The starting design was a nanobody of 123 residues, seated against the strands and adjoining loop of an archaeal zinc-finger protein.

Target sequence: MTDALDEDDSVDVAECGSCRQLTEHNVLRRQAKGEGEDVLVQCVDCQEVQTLHLRPGKAVSITSILSDGADSRTDYVEADDDEKISVGDVFEHDEILYKITRLDDSESRPKKIIDARDISTLWAVRCDKAVVRLTMTDGEESRSKTIECSPEDVFSCGSIMEVDGERWRIRALHTGRGRTLRGKRSAMDIKRVYLHPPYGRVRGEDRRDTRDYRDDRRDDYRRDTRQR

Starting nanobody: QLQLQESGPGLVKPSETLSLTCTVSGGSISISRGTWSWIRQPPGKGLEWIGHIGSGGIPIYNPSLENRVTISVDTSKNQFSLKLSSVTAADTAVYYCARARLDDDNDNYFDYRGQGTLVTVSS

In silico complex, binder last:
Amino acid sequence: MTDALDEDDSVDVAECGSCRQLTEHNVLRRQAKGEGEDVLVQCVDCQEVQTLHLRPGKAVSITSILSDGADSRTDYVEADDDEKISVGDVFEHDEILYKITRLDDSESRPKKIIDARDISTLWAVRCDKAVVRLTMTDGEESRSKTIECSPEDVFSCGSIMEVDGERWRIRALHTGRGRTLRGKRSAMDIKRVYLHPPYGRVRGEDRRDTRDYRDDRRDDYRRDTRQR
Amino acid sequence: QLQLQESGPGLVKPSETLSLTCTVSGGSISISRGTWSWIRQPPGKGLEWIGHIGSGGIPIYNPSLENRVTISVDTSKNQFSLKLSSVTAADTAVYYCARARLDDDNDNYFDYRGQGTLVTVSS
């Protein structure tokens, strides 16, 4: 039962709930569970034991109609059988990115979301880039920009992002269902990224204004309500 | 099966730039799912996420490292790299490259990691 990580699998990196951070874990036991495994691990820092449930899933081969402009072709796309697949999802196949436009079940009825094992036919159109809008606010100054990126690019609230050689802090992500001040999202789920200066910049006496933009409490940004 | 291997100098002088490369085999950086990440562990301290880059080439960095981090990808060599400028003794650590995916709660899960390479910052 050896894979590429087993010979040095005395340690895996995972979140430890007790330490509330990423820690190394000693691997105590691996147990096959179907096509995946449960891994019993122990945090090296606090000795807490947890079970990681690693499920690569069973692969299914999905008949797919892949379109590129006026051309289309039939191919077979692999997915984990219990993966929930939705219209609008983006996936990679043969080095090309596709966006799902239609999913049919075994009775050819269209579904918006369905387990991969239940799909009879999947329709997708080529999609090369995700389009994400940026709002960069520095005091009273604000500008917008649109970037093209991969749908799988990940944006994290609180992290630093580079735009045109400048570094900005990601304050918030807007997903079309609302704005979040925490967490991570893939570009395919993002409509807009809100960017602020990366390091406690203070409003100077030059032409830029770095004042506190709102009186709202912000757990991710702790600034004096009056910037200098 | 996907494999990641760090390479680069194990000793860097203070104020210089730490430079590491991760070579990916068994899969393509440009089309594989997930993000290509750098993590480090200083002696006696916890693991620290440095940053990552997705297949679309957008680097994202840990703000605790200020403006010293640059992550880039070379798709023709199937490699991604880390540069950390102006290093001090506090940057001495074991550096790992890793692949991460988001789980259903949008938290990182690192499913592949290199063996790690010790980089010592010393005169």

Residues are numbered sequentially along each chain, not by an antibody scheme. All structures and outcomes here are computed predictions, plausible but untested by experiment.

The nanobody's first binding loop, CDR1, lay against target Glu152 and Val154. CDR2 reached from target Ser150 to the strand carrying Ile160 and Met161, and nearby framework residues met target Arg167. CDR3 covered target Val154, Lys184 and Arg185.

The first trial changed tyrosine 61 to leucine in CDR2 and was predicted to weaken binding. Tyr61 had made a backbone hydrogen bond with target Ile160 while resting against that residue and Arg167. With leucine, the nanobody could not be placed reliably. Since leucine keeps the same backbone groups, the loss probably reflected the missing aromatic side chain.

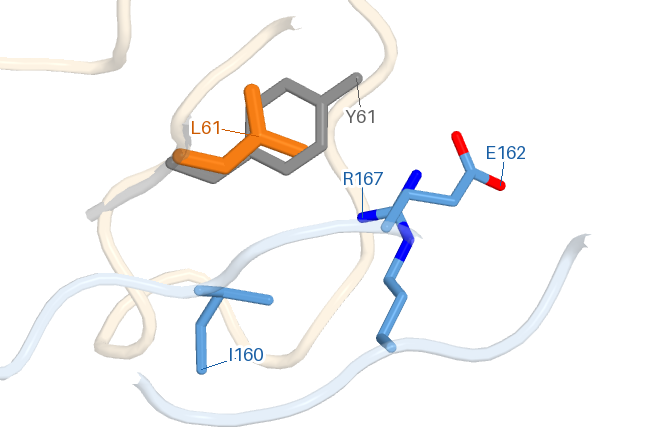
Tyrosine 61 to leucine is overlaid on the earlier pose, with the old side chain in gray, the new one in orange, and target Ile160, Glu162 and Arg167 in blue. Dashes in these pictures mark polar contacts in a single prediction; the description keeps to bonds found in a majority of the models.

Changing glycine 57 to lysine, also in CDR2, gave a poorer predicted binder. Gly57 had only grazed target Asp153, and although lysine could in principle pair with that acid, no dependable pose emerged. The loop may have needed the small size or backbone freedom of glycine.

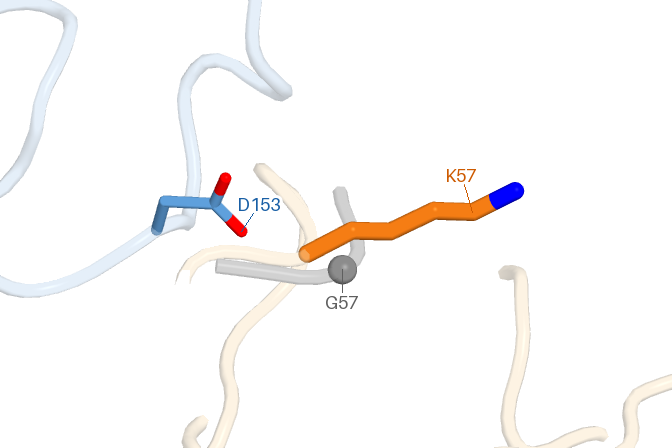
Glycine 57 to lysine is shown on the earlier pose beside target Asp153.

In CDR1, the replacement of isoleucine 31 to lysine was also predicted to weaken binding. Ile31 had made no consistent contact with the target, yet the variant's placement became uncertain. The contacts did not explain this result.

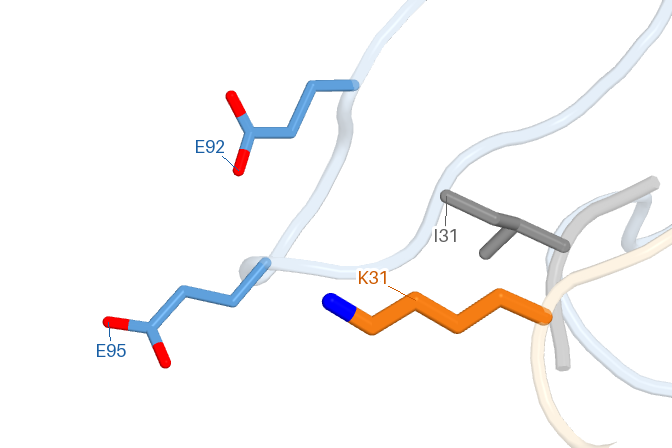
Isoleucine 31 to lysine is shown with target Glu92 and Glu95.

A variant changing isoleucine 60 to leucine in CDR2 was predicted to bind better and became the current lead. Ile60 had rested on target Met161, whereas Leu60, in a shifted pose, lay against Phe155, Ser159 and Ile170. These side chains are isomers, but leucine branches one carbon farther from the backbone, a shape that apparently suited this largely hydrophobic patch.

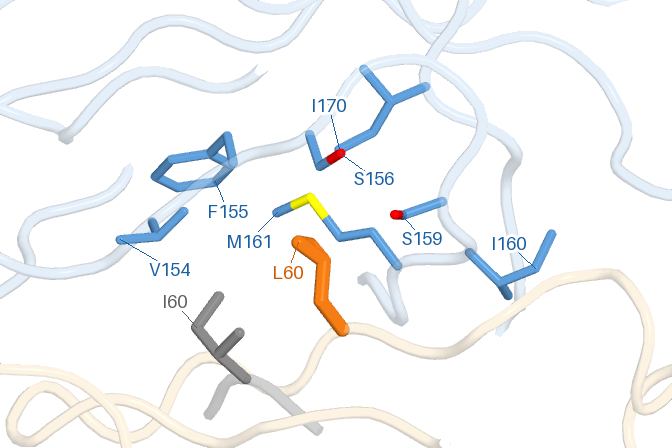
Isoleucine 60 to leucine is shown among target residues including Phe155, Ser159, Met161 and Ile170.

The next trial changed asparagine 106 to glutamine in CDR3, producing a poorer predicted binder than the current lead. Asn106 had brushed target Lys184 and Arg185, and the longer glutamine settled against Arg185. Elsewhere, binder Ile58 traded contact with target Asp153 for Met161. These changes offered no clear reason for the loss, and Asn106 stayed.

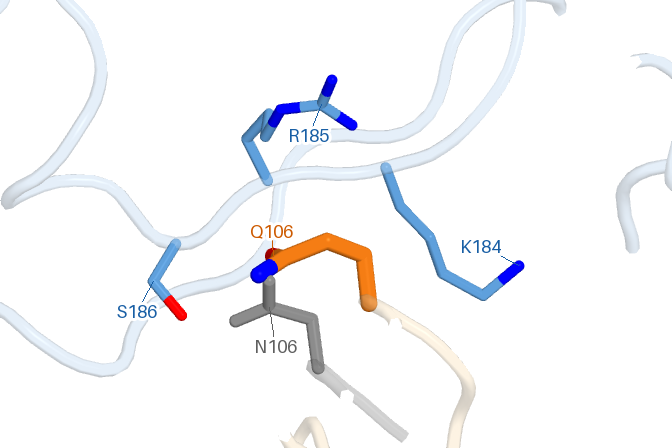
Asparagine 106 to glutamine is shown beside target Lys184, Arg185 and Ser186.

Shortening leucine 102 to alanine in CDR3 was predicted to weaken binding greatly. Leu102 had nestled against target Val154, Lys184 and Arg185, but the alanine variant found no convincing pose. Lysine and arginine have hydrocarbon stems that can form a nonpolar surface with a neighboring valine, and alanine's methyl group was probably too small to cover it.

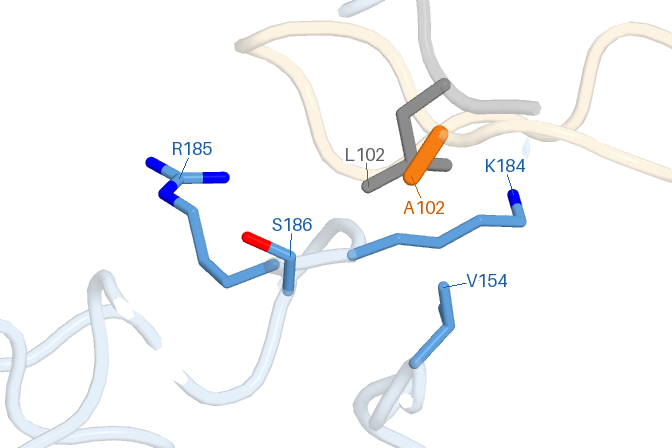
Leucine 102 to alanine is shown on the earlier pose with target Val154, Lys184, Arg185 and Ser186.

At the same position, leucine 102 to glutamate gave a variant predicted to bind worse than the current lead. Glutamate might have been expected to pair with target Lys184 or Arg185. Instead the nanobody adopted a different pose, in which Glu102 formed a salt bridge and a backbone hydrogen bond with target Arg55. This suggested that the original site favored nonpolar packing over charge pairing.

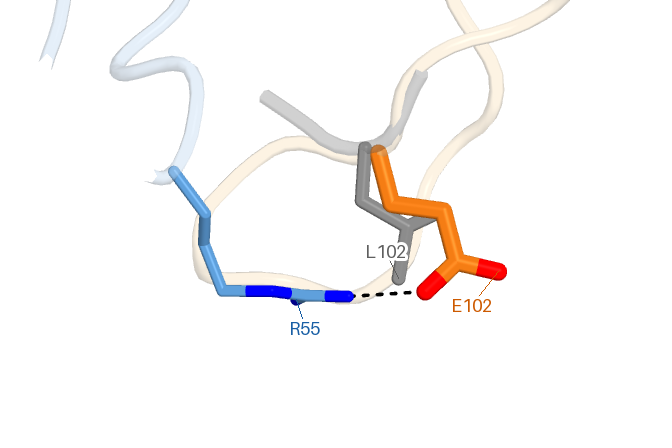
Leucine 102 to glutamate is shown with target Arg55, the earlier binder overlaid on the new pose.

Changing the neighboring arginine 101 to tyrosine left predicted binding about the same, and the current lead was retained. Arg101 had formed a salt bridge with target Glu152, while Tyr101 made no lasting contact in the shifted pose. The bridge therefore seemed to add little, as often happens when charged groups must give up water in order to pair.

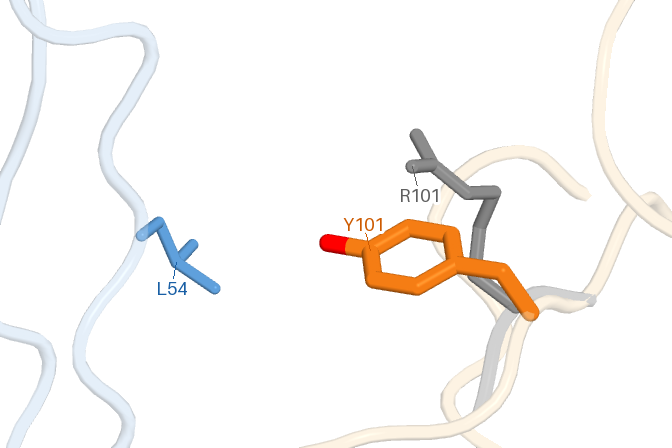
Arginine 101 to tyrosine is shown with target Leu54, the earlier binder overlaid on the new pose.

Back in CDR2, leucine 60 to valine made a far poorer predicted binder. Leu60 had reached target Phe155, Ser159 and Ile170, but with valine no reliable placement remained. Valine branches next to the backbone, like the original isoleucine, and is shorter still. Taken together, the variants suggested that this position depended on reach and shape as well as hydrophobicity.

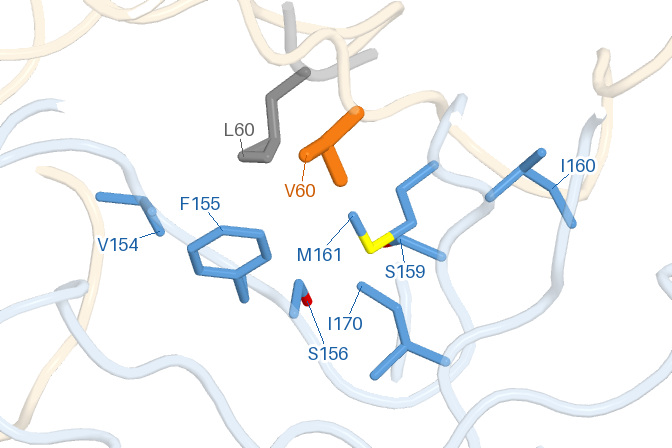
Leucine 60 to valine is shown among target residues including Phe155, Ser159, Met161 and Ile170.

The replacement of asparagine 108 to leucine in CDR3 was predicted to strengthen binding, and it joined Leu60 in the current lead. Both side chains lay against target Lys184, but leucine may have better matched the lysine's hydrocarbon stem. The pose also shifted. Binder Ile58 left target Asp153 and Phe155 for Met161, binder Pro59 met target Glu162, and binder Gly56 lost its backbone hydrogen bond to target Asp153. Some of the benefit could thus have arisen away from the replaced residue.

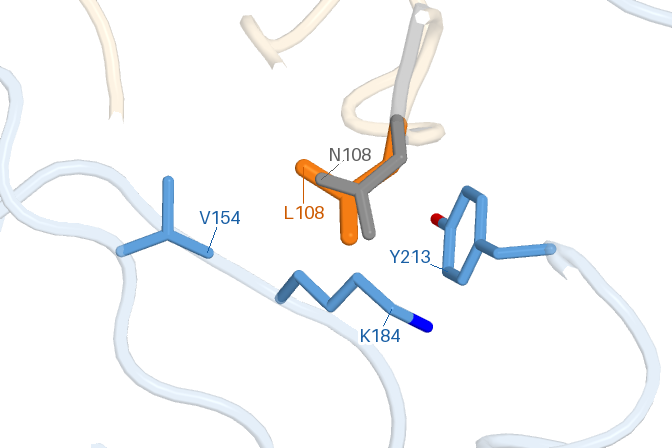
Asparagine 108 to leucine is shown with target Val154, Lys184 and Tyr213, the earlier binder overlaid on the new pose.

Enlarging leucine 102 to tryptophan gave a variant predicted to bind much worse. In the current lead, Leu102 fitted against target Val154, Lys184, Arg185 and Ser186, whereas the tryptophan variant had no well-defined pose. Its rigid double ring was probably too bulky. With alanine and glutamate also disfavored, the site appeared to call for a nonpolar side chain of medium size.

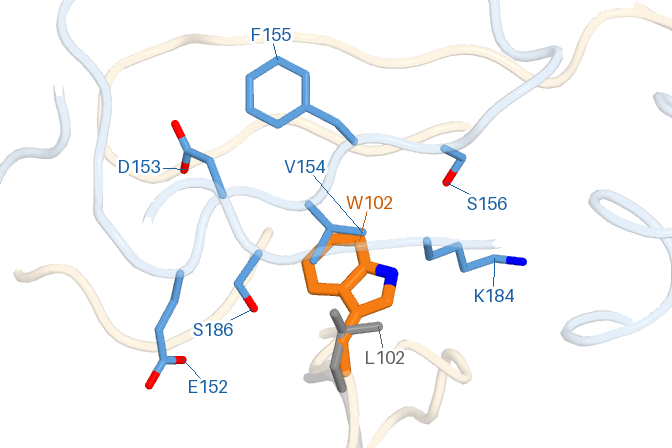
Leucine 102 to tryptophan is shown on the earlier pose among target residues including Val154, Lys184 and Ser186.

Changing glycine 54 to asparagine in CDR2 yielded a better predicted binder, which became the current lead with Leu60 and Leu108 retained. Gly54 had scarcely reached target Asp153. Asn54 rested against it and hydrogen-bonded to the backbone of target Val154. As the pose shifted, binder Ser55 gained hydrogen bonds to target Asp153 and the backbone of Ser150. In exchange, binder Leu60 lost contact with target Ser159 and Ile170, and binder Thr70 lost its hydrogen bond to target Arg167. The new polar network around the target loop seemed to outweigh those losses.

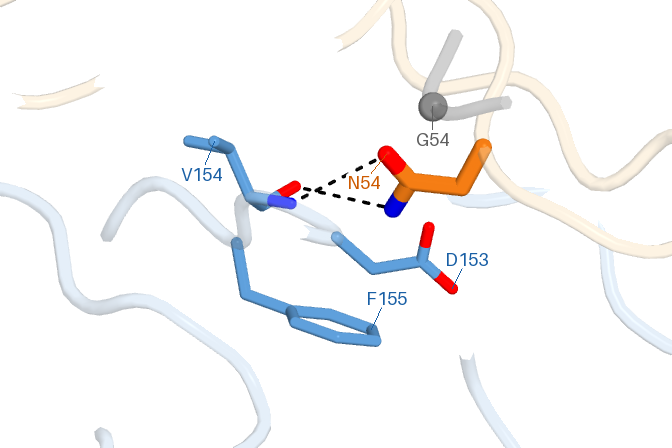
Glycine 54 to asparagine is shown beside target Asp153, Val154 and Phe155.

Nearby in CDR2, histidine 52 to isoleucine was predicted to weaken binding sharply. His52 had both touched target Val154 and hydrogen-bonded to its backbone. Isoleucine kept the packing, but its side chain could not supply the bond. The pose shifted, and although binder Thr70 regained its bond to target Arg167, CDR1 loosened. Binder Arg33 lost its salt bridge and Gly34 its backbone hydrogen bond to target Glu152, while binder Thr35 parted from target Val154. The histidine had probably helped to hold both loops in register.

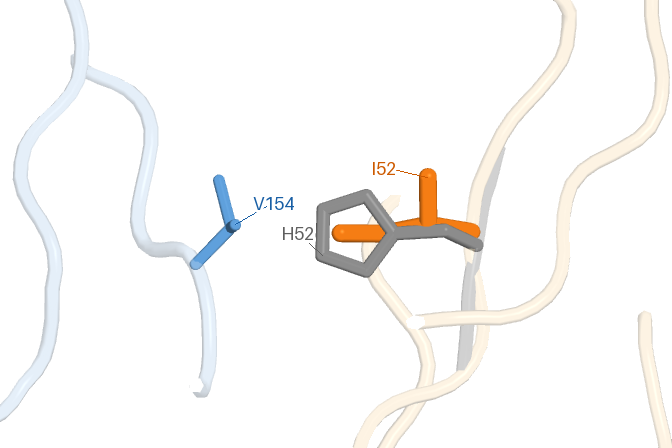
Histidine 52 to isoleucine is shown beside target Val154.

A change of asparagine 54 to arginine produced a far poorer predicted binder than the current lead. Asn54 had engaged target Asp153 and the backbone of Val154, but Arg54 found no stable partner, and the nanobody took up a different pose. Although its charge complemented the aspartate, arginine was probably too long for a space that accommodated glycine and favored asparagine.

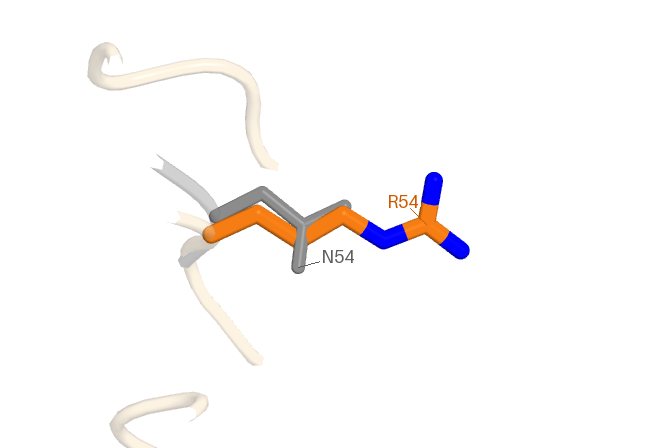
Asparagine 54 to arginine is shown with the earlier binder overlaid on the new pose.

The best design of the series combined isoleucine 60 to leucine, asparagine 108 to leucine and glycine 54 to asparagine. It was predicted to bind far better than the starting design, and its interface was modeled with moderate confidence.

Final nanobody: QLQLQESGPGLVKPSETLSLTCTVSGGSISISRGTWSWIRQPPGKGLEWIGHINSGGIPLYNPSLENRVTISVDTSKNQFSLKLSSVTAADTAVYYCARARLDDDNDLYFDYRGQGTLVTVSS

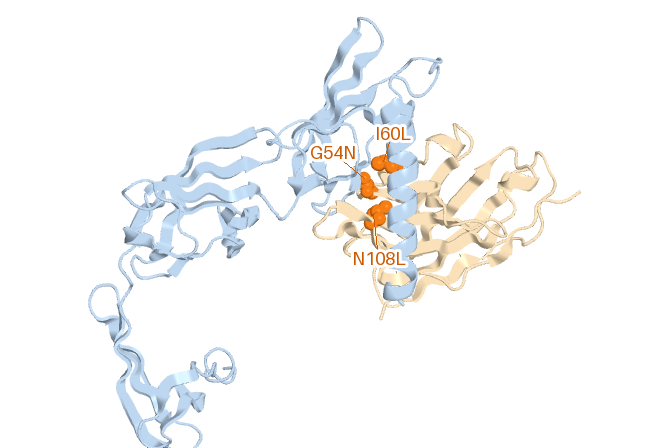
The whole final complex is shown with the target in pale blue, the binder in pale orange, and the side chains that differ from the start as orange spheres.

Against this target, the predictions favored compact hydrogen-bonding groups flanked by well-fitted nonpolar side chains. Binder His52, Asn54 and Ser55 supplied the polar center, engaging target Ser150, Asp153 and the backbone of Val154, while CDR1 held target Glu152. On one flank, the preferred residues were leucine at binder position 60, against target Phe155 and Met161, and tyrosine at 61, against target Ile160 and Arg167. On the other, leucines at binder positions 102 and 108 covered the surface around target Lys184. The salt bridge from binder Arg101 appeared dispensable.

The predictions disfavored side chains branched next to the backbone at binder position 60, a tiny, acidic or bulky residue at 102, a purely nonpolar one at 52, and a long, charged one at 54. Lysine at 31 or 57, leucine at 61 and glutamine at 106 also fared worse. Placing an opposite charge near a charged target residue did not help in any trial, whereas matching the site's shape and reaching its backbone were predicted to strengthen binding.